# Substitutions in a nanobody against a GNAT acetyltransferase domain

The target is an acetyltransferase (GNAT) domain-containing protein from Haloferacaceae, possibly just one domain of it: MGTSHDADVRPATGGDLVAVMRLLDAAVLEADAAVVSDRIDEGAVLVADGDGRVVGALVLDADADTAHVDAVAVQTERRGRGIGSALVEAAAASVDGDLTAEFDERVRPFYESLGFDVSAADENSENSDRTRLRGRLRGSR

The starting binder is a nanobody: QVQLVESGGGLVQVGGSLRLSCVVSGSGISFLLIGWYRQAPGKRREMVADIYWNGLAKYAGSVKGRFTISRDNAKKTSYLQMNNVKPEDTGVYYCRLRRKESYWGQGTQVTVSS

A model of the two together, with the target as the first chain:
Amino acid sequence: MGTSHDADVRPATGGDLVAVMRLLDAAVLEADAAVVSDRIDEGAVLVADGDGRVVGALVLDADADTAHVDAVAVQTERRGRGIGSALVEAAAASVDGDLTAEFDERVRPFYESLGFDVSAADENSENSDRTRLRGRLRGSR
Amino acid sequence: QVQLVESGGGLVQVGGSLRLSCVVSGSGISFLLIGWYRQAPGKRREMVADIYWNGLAKYAGSVKGRFTISRDNAKKTSYLQMNNVKPEDTGVYYCRLRRKESYWGQGTQVTVSS
Repeated sequence: MGTSHDADVRPATGGDLVAVMRLLDAAVLEADAAVVSDRIDEGAVLVADGDGRVVGALVLDADADTAHVDAVAVQTERRGRGIGSALVEAAAASVDGDLTAEFDERVRPFYESLGFDVSAADENSENSDRTRLRGRLRGSR
Repeated sequence: QVQLVESGGGLVQVGGSLRLSCVVSGSGISFLLIGWYRQAPGKRREMVADIYWNGLAKYAGSVKGRFTISRDNAKKTSYLQMNNVKPEDTGVYYCRLRRKESYWGQGTQVTVSS
């Protein structure tokens, strides 16, 4: 029997905060619970719901002019099944305009496969010791 | 600059129906979570309904089953269909776009008369 989906993408609600924070922590992503809670209240957090379990999360900073992907985390056992792609695609569909992200080289193929235009991020400085990349996905018109 | 404009308010008889509209304008604005609130004279502004980008809706208990919130993402518009209205539904209805800062419309008056 062909399965249609590993998870459904939906907005997070207040009951999802703990699950989202666990996913971010497991992905070694620094996140302030108060900030994530505020984003949930803005409708700016998406979750992948697999049979009633939150197995992935995406946090947006959806300011008036732009939308930025602050974090994407997928449960380790569920990686490689398109959940991260589904989250980013849903985020792109939910906003008006372009979607941006910053990331290191290791995740470049992921964003390129989704159609992001990738460029070098910040120039090197005394305060920057990592290579950062910037991606932009143009919005539908 | 984000602007929210409500319309459709007016006088409605008890048991009647009224449809409110809220148009959101502004360049590059994400239309993720929009809601309707109301305020009767001398009372605090209260939530009526919220609707997420995917159509998931939440309602205050006092209006559940009588009001329906909807949205048209292409027009950046939310609608509030008010059916079987009661005197306690009288008030100024505001739409709210949730961001880091909330954006509010100017409000539209709904008056329920017998």

The site combines small or nonpolar target residues, including Pro11, Gly43, Leu46 and Val95, with acidic ones such as Asp41, Glu42, Asp61 and Asp96. Numbering runs sequentially along each chain, with no antibody scheme.

All structures and outcomes here are computed rather than measured, so each substitution's effect is inferred from a modelled interface. Each design is made from, and compared with, the best so far, called the incumbent.

## Design 1: R98H

Arg98, in the binder's CDR3 loop, hydrogen-bonds to the backbone of target Asp41. How does histidine compare?

Result: Predicted affinity rises, and this design becomes the incumbent. His98 rests against target Glu42, which suggests that a compact ring can make up for the lost hydrogen bond.

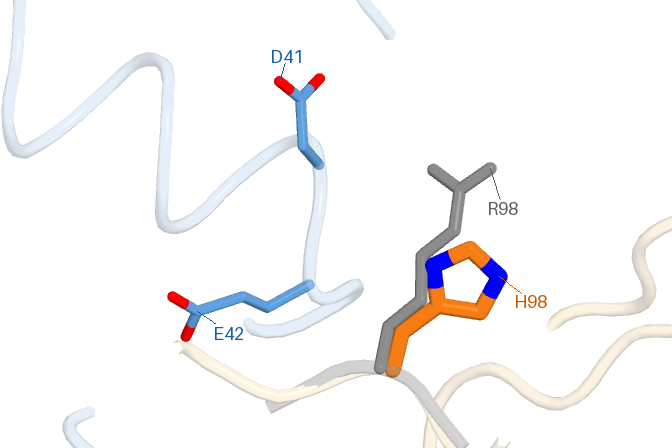
R98H beside target Asp41 and Glu42, with the old side chain gray, the new one orange and target residues blue. Each close-up shows one of several predicted models, with close polar atoms joined by dashes; the description keeps to bonds found in a majority of the models.

## Design 2: S30F, L33N, K100R

In CDR1, Ser30 touches target Val95 and Leu33 lies against target Glu42 and Gly43. In CDR3, the backbone of Lys100 hydrogen-bonds to that same glutamate. What happens when all three change?

Result: The set is computed to be very unfavorable and is dropped. No reliable pose emerges, so the contacts cannot show which substitution is responsible.

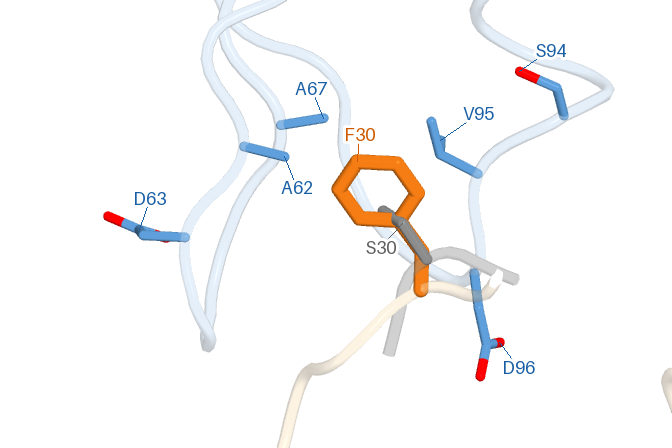
S30F with target Ala62, Asp63, Ala67 and Val95.

## Design 3: G28S

Gly28 in CDR1 only grazes target Ala64, Asp65 and Asp96. What does adding a small polar side chain do?

Result: Predicted binding is far weaker, and the incumbent stays. The binder cannot be placed with confidence. Serine may alter the loop's shape, but glycine's faint contacts do not explain the loss.

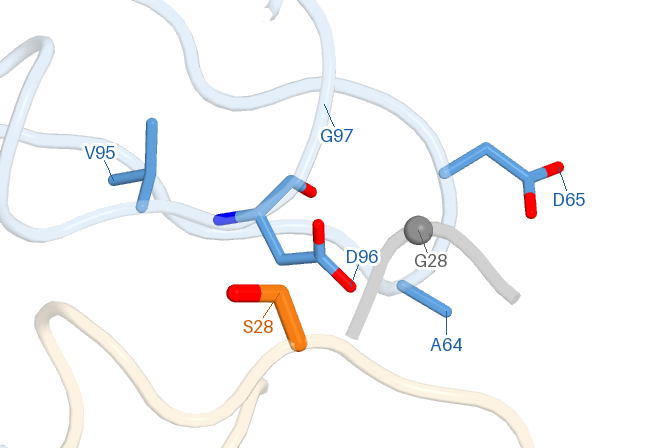
G28S laid onto the earlier design's pose, near target Ala64, Asp65 and Asp96.

## Design 4: W53Y, N54M, R99F

In CDR2, Trp53 covers target Arg10, Pro11, Leu46 and Ser94, and Asn54 also meets that proline. Arg99 in CDR3 hydrogen-bonds to the backbone of target Ala62. How do tyrosine, methionine and phenylalanine fare?

Result: They are predicted to destabilize the complex greatly and are discarded. The pose is uncertain. Tyrosine offers less surface than tryptophan, and phenylalanine's side chain cannot donate a hydrogen bond, either of which could matter.

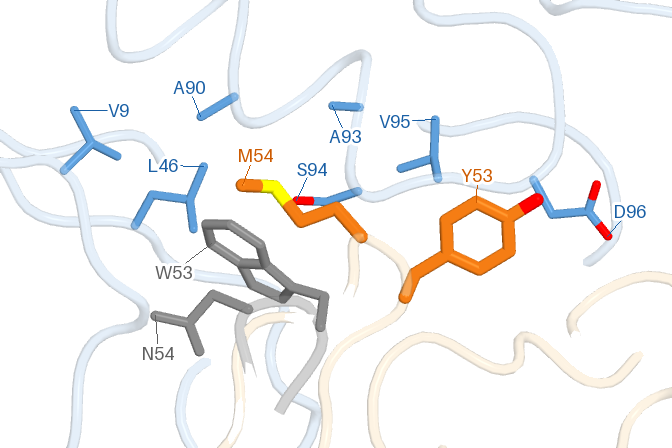
W53Y and N54M with target Leu46, Ala90 and Ser94.

## Design 5: I29P, L33P, N54H

Ile29 in CDR1 brushes target Asp96, Leu33 sits on target Glu42 and Gly43, and Asn54 touches target Pro11. What follows from two prolines and a histidine?

Result: Predicted affinity falls steeply, with no dependable pose, and the incumbent holds. Proline restricts the backbone and lacks an amide hydrogen, so CDR1 may be distorted, though N54H could also contribute.

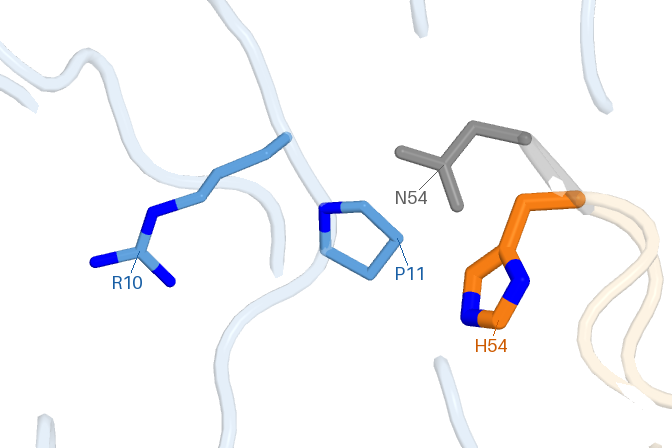
N54H beside target Arg10 and Pro11.

## Design 6: G28R, I29G, S30M

Gly28 skims target Ala64, Asp65 and Asp96, Ile29 just reaches target Asp96, and Ser30 leans on target Val95. How does rewriting this stretch of CDR1 affect the complex?

Result: Predicted binding is stronger, and all three substitutions carry forward. Met30 settles against target Ala62 and Ala67, and binder Arg99 gains packing on target Ala62. Arg28 only grazes target Asp65, and Gly29 has no lasting contact. Methionine's nonpolar chain plausibly suits the alanines, but its share is not isolated. Evidently position 28 need not be glycine in this loop.

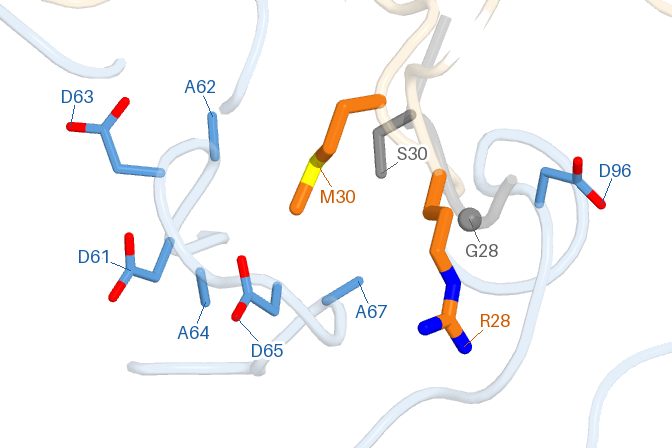
S30M and G28R with target Ala62, Asp65 and Ala67.

## Design 7: L33R, K58E, H98R

Leu33 contacts target Glu42 and Gly43, Lys58 in CDR2 lightly touches target Thr13, and His98 rests on target Glu42. What comes of redistributing charge across these positions?

Result: Predicted affinity is essentially unchanged, so the incumbent remains. Arg33 and Arg98 both form salt bridges with target Asp41, and Arg33 still lies against target Glu42. Binder Trp53 gains a hydrogen bond to the backbone of target Gly43, while binder Arg99 loses its packing on target Ala62. The cost of stripping water from charged groups may offset the new pairings.

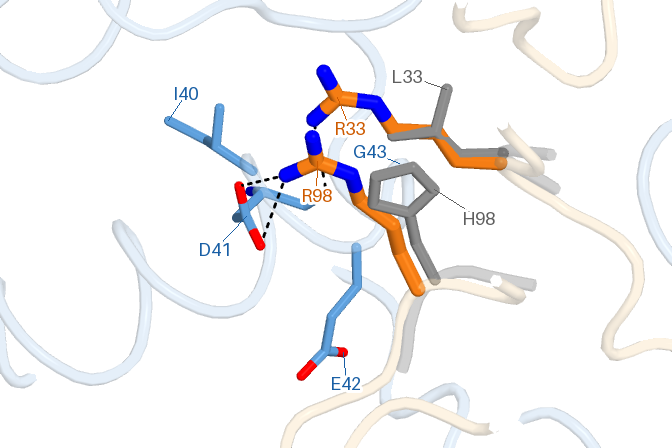
L33R and H98R near target Asp41, Glu42 and Gly43.

## Design 8: G29D, L33P, W53T

Gly29 has no persistent partner, Leu33 meets target Glu42 and Gly43, and Trp53 spans target Arg10, Pro11, Leu46 and Ser94. Which way does this combination move the prediction?

Result: It is computed to be highly unfavorable and is set aside. No trustworthy pose is found. Threonine is probably too small to replace the tryptophan ring, although the proline or aspartate could be as costly.

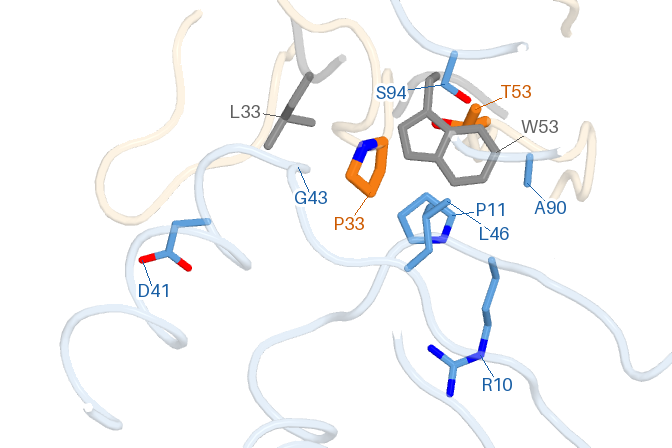
W53T and L33P with target Pro11, Gly43, Leu46 and Ser94.

## Design 9: F31H, L33V, Y52V

Phe31 in CDR1 grazes target Ser94. Leu33 lies on target Glu42 and Gly43, and Tyr52 in CDR2 on target Pro11 and Gly43. What do smaller side chains do here?

Result: Predicted affinity decreases sharply, leaving the incumbent in place. The binder has no settled position. Valines may fall short of target Gly43, which has no side chain to meet them, but the three effects cannot be separated.

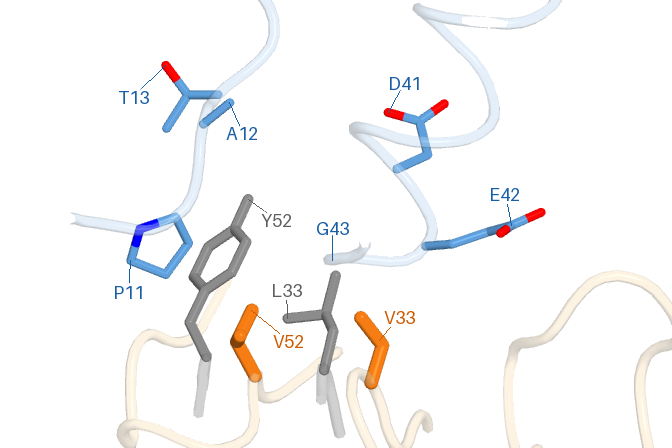
L33V and Y52V near target Pro11, Glu42 and Gly43.

## Design 10: L33N

Leu33 presses against target Glu42 and Gly43. How does asparagine, similar in size but polar, perform on its own?

Result: This substitution is predicted to destabilize the complex severely, and leucine stays. With no credible pose to inspect, the likely explanation is that the spot needs nonpolar surface, which leucine or arginine's long stem supplies better than a short amide.

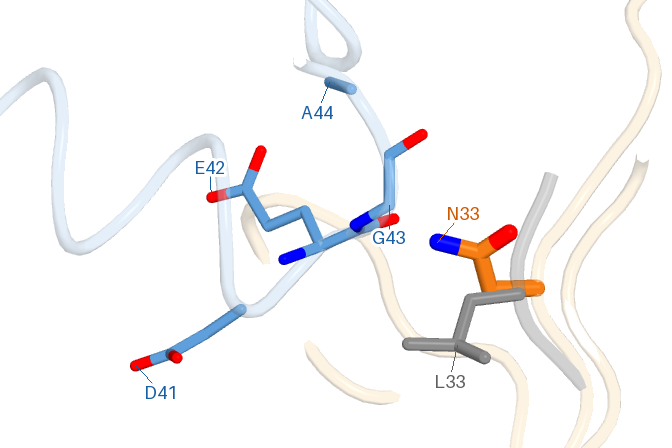
L33N laid onto the earlier design's pose, beside target Glu42 and Gly43.

## Design 11: R28K, F31V, K100Q

Arg28 and Phe31 make glancing contact with target Asp65 and Ser94, respectively, and the backbone of Lys100 hydrogen-bonds to target Glu42. What is the effect of replacing them?

Result: Predicted binding is much weaker, and nothing is kept. Gln100 retains the backbone bond, while Lys28 and Val31 have no stable contact. Losing a positive charge near an acidic surface may matter, but the small contact changes leave the drop largely unexplained.

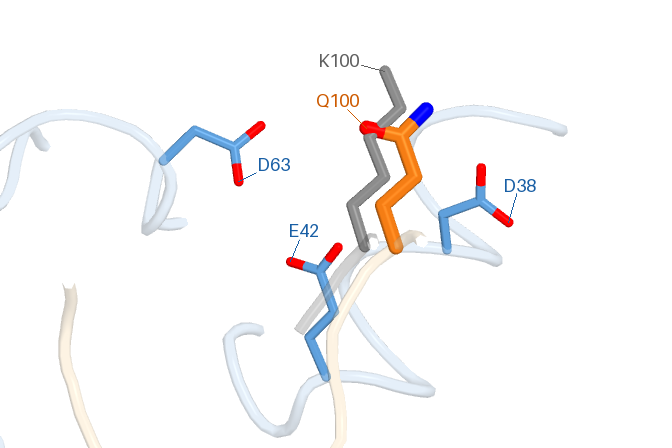
K100Q with target Asp38, Glu42 and Asp63.

## Design 12: M30Y, L33K, N54D

Met30 touches target Ala62 and Ala67, Leu33 target Glu42 and Gly43, and Asn54 target Pro11. How does the site respond to an aromatic ring and two charges?

Result: The combination is computed to be strongly unfavorable, so the incumbent stands. Tyr30 meets target Ala62 and Val95, Lys33 keeps leucine's partners and bonds to the backbone of target Asp41, and Asp54 stays on target Pro11. Binder Arg99 loses packing on target Ala62, while binder Lys100 gains it on target Asp63. These contacts offer no clear cause.

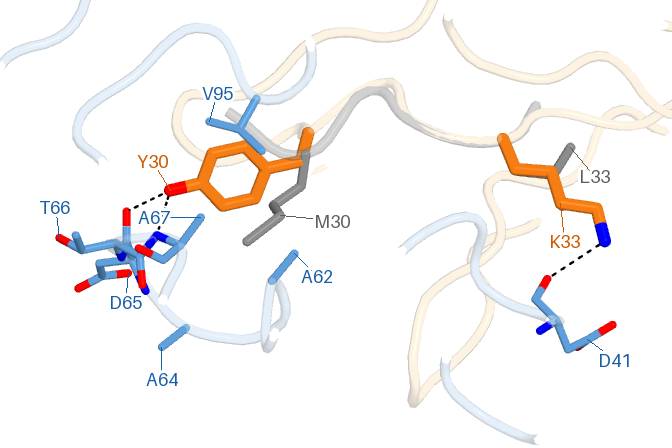
M30Y and L33K near target Asp41, Ala62, Ala67 and Val95.

## Design 13: G29V, M30S, R99M

Gly29 lacks a regular contact, and Met30 lies against target Ala62 and Ala67. Arg99 touches target Ala62 and hydrogen-bonds to its backbone. What happens with valine, serine and methionine?

Result: Predicted affinity increases, making this the incumbent. Val29 nestles among target Ala64, Asp65, Thr66 and Val95, and both Ser30 and Met99 touch target Asp63. Backbone-to-backbone hydrogen bonds join Val29 to target Ala64 and Asp96, Ser30 to target Asp63, and binder Arg28 to target Ala64, which binder Ser27 now touches too.

Binder Trp53 loses contact with target Arg10, and binder Lys100 its backbone bond to target Glu42. The strand-like pairing of CDR1 probably outweighs these losses, though no single substitution can be credited.

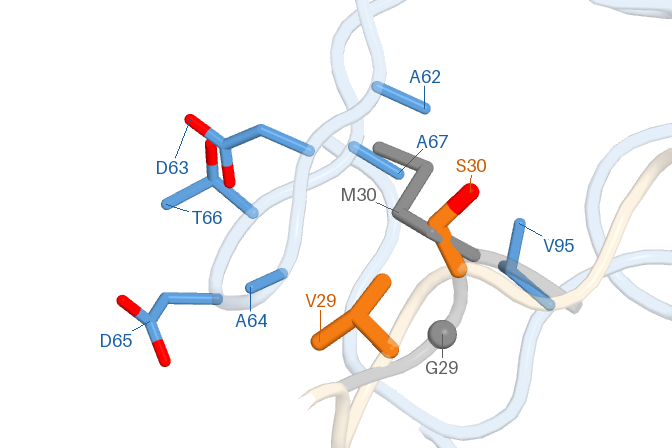
G29V and M30S with target Asp63, Ala64, Asp65, Thr66 and Val95.

## Design 14: G26F

Gly26 in CDR1 scarcely reaches target Ala64. What does a large aromatic side chain do there?

Result: Predicted affinity falls a long way, and glycine is retained. Phe26 finds no steady partner, binder Ser27 leaves target Ala64, and binder Arg28 loses its bond to the backbone of target Asp65. Glycine's flexibility may help position these neighbors.

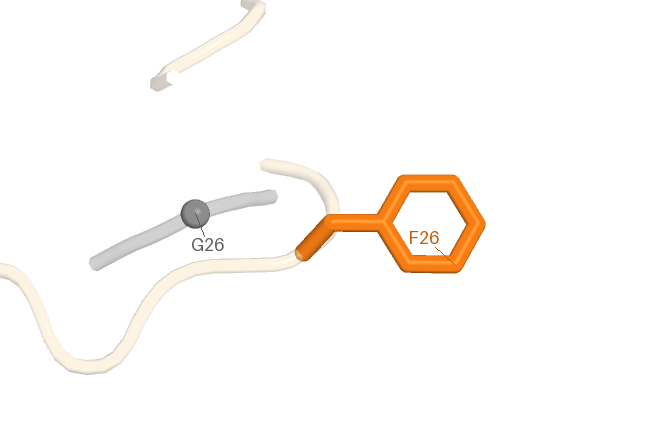
G26F with the old binder laid onto the new pose and no target residue close enough to draw.

## Design 15: R28F

Arg28 pairs backbones with target Ala64 and hydrogen-bonds to the backbone of target Asp65, while sitting near the like charge of target Arg141. How does uncharged phenylalanine compare?

Result: Predicted binding is weaker, so arginine stays. Phe28 rests on target Ala64 without those hydrogen bonds. Binder Ser27 and Val29 lose some packing, although binder Lys76 and Lys100 gain some. Anchoring the loop seems to matter more than relieving the repulsion.

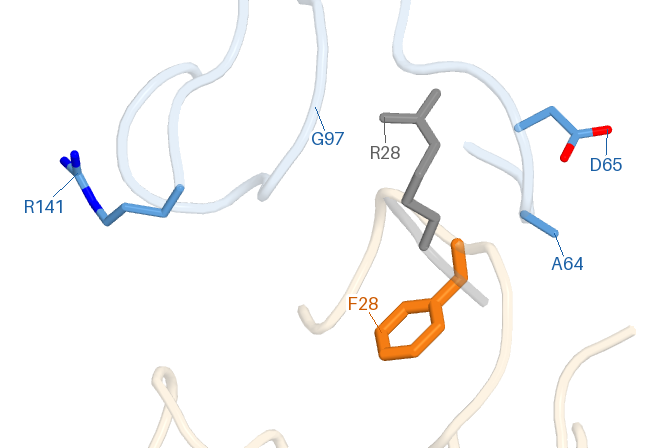
R28F near target Ala64, Asp65 and Arg141.

## Design 16: S27Y, V29R, K100Y

Ser27 touches target Ala64, and Val29 lies between target Ala64 to Thr66 and target Val95 and Asp96. Lys100 forms a salt bridge with target Asp61, touches target Glu42 and sits near positively charged target Arg39. What do bulkier residues bring?

Result: They are predicted to destabilize the complex substantially and are not adopted. No convincing pose appears. Crowding in CDR1 and loss of the salt bridge are both possible causes.

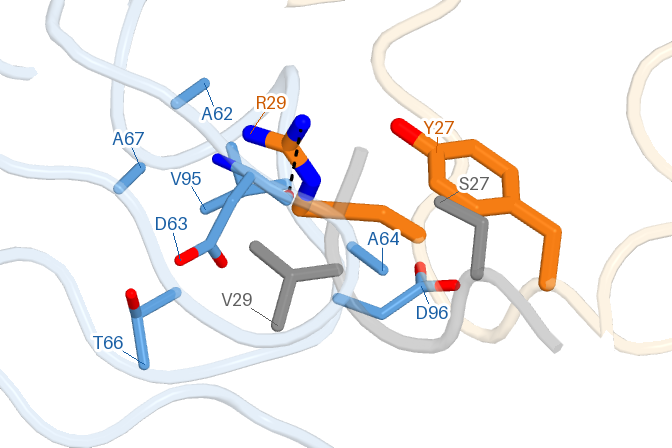
V29R and S27Y with target Ala64, Thr66, Val95 and Asp96.

## Design 17: V29K

Val29 contacts target Ala64, Asp65, Thr66 and Val95, and pairs backbones with target Ala64 and Asp96. How does lysine fare beside these aspartates?

Result: Predicted affinity decreases greatly, and valine remains. Lys29 forms a salt bridge with target Asp65 and bonds to the backbone of target Asp63. However, valine's packing and backbone pairing disappear, along with the hydrogen bonds of binder Arg28. A charge pair appears to be a poor trade for a closely fitted loop.

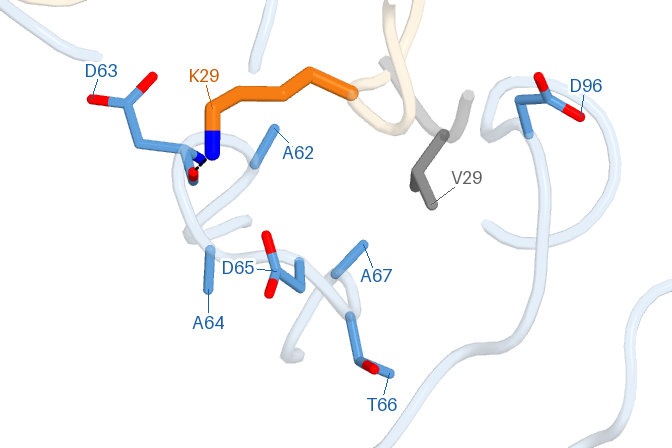
V29K near target Asp63, Ala64, Asp65 and Asp96.

## Design 18: S30W, W53F, M99K

Ser30 and Met99 both touch target Asp63, with which the serine also pairs backbones. Trp53 covers target Pro11, Leu46 and Ser94 and hydrogen-bonds to the backbone of target Gly43. What does changing all three do?

Result: The design is computed to be far less favorable, and the incumbent is kept. Trp30 has no lasting contact, Lys99 has only faint ones, and binder Val29 loses target Val95 and Asp96. Phe53 keeps target Leu46 and Ser94 but neither Pro11 nor the hydrogen bond. Disturbed CDR1 pairing and the smaller ring may both contribute, despite new contacts from binder Arg28 and Lys100.

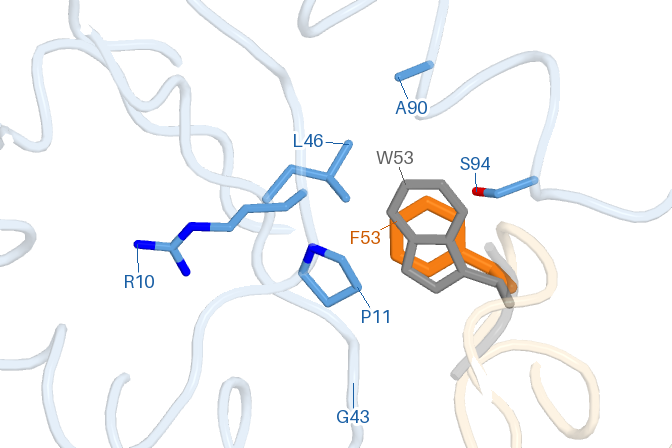
W53F with target Pro11, Gly43, Leu46 and Ser94.

## What this target wants from a binder

Design 13 is the best overall, with far stronger predicted binding than the start. Its net substitutions are G28R, I29V, R98H and R99M, since position 30 returns to serine.

Its sequence is: QVQLVESGGGLVQVGGSLRLSCVVSGSRVSFLLIGWYRQAPGKRREMVADIYWNGLAKYAGSVKGRFTISRDNAKKTSYLQMNNVKPEDTGVYYCRLHMKESYWGQGTQVTVSS

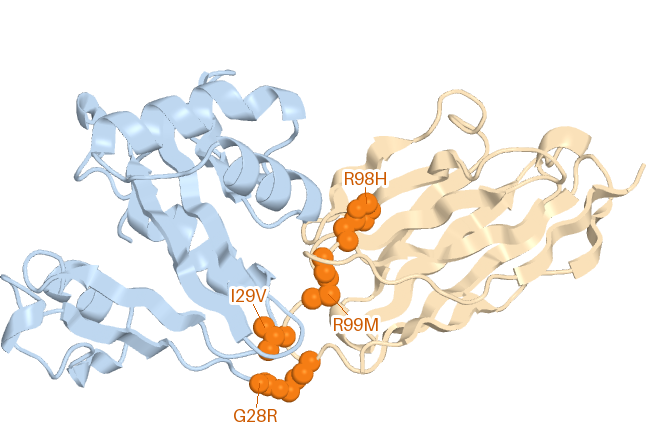
The whole final complex, with the target pale blue, the binder pale orange and side chains that differ from the start as orange spheres.

The predictions favor a CDR1 whose backbone at positions 28 to 30 pairs with target Asp63, Ala64 and Asp96. That arrangement goes with a flexible Gly26, a hydrogen-bonding Arg28, a compact nonpolar Val29 and a small Ser30.

They also favor nonpolar cover around target Pro11, Gly43, Leu46 and Ser94, supplied by binder Leu32, Leu33 and the large rings of Tyr52 and Trp53. Of these, only Leu33 is tested alone. Binder Lys76, in the framework, and Lys100 add modelled salt bridges to target Asp96 and Asp61, respectively.

The predictions disfavor phenylalanine at binder position 26 or 28, a short polar residue at 33 and a long charged one at 29. Less certainly, they disfavor prolines in CDR1 and smaller side chains at 52 and 53. Although the site is acidic, extra salt bridges bring no predicted gain in these designs, so close packing and backbone pairing come first.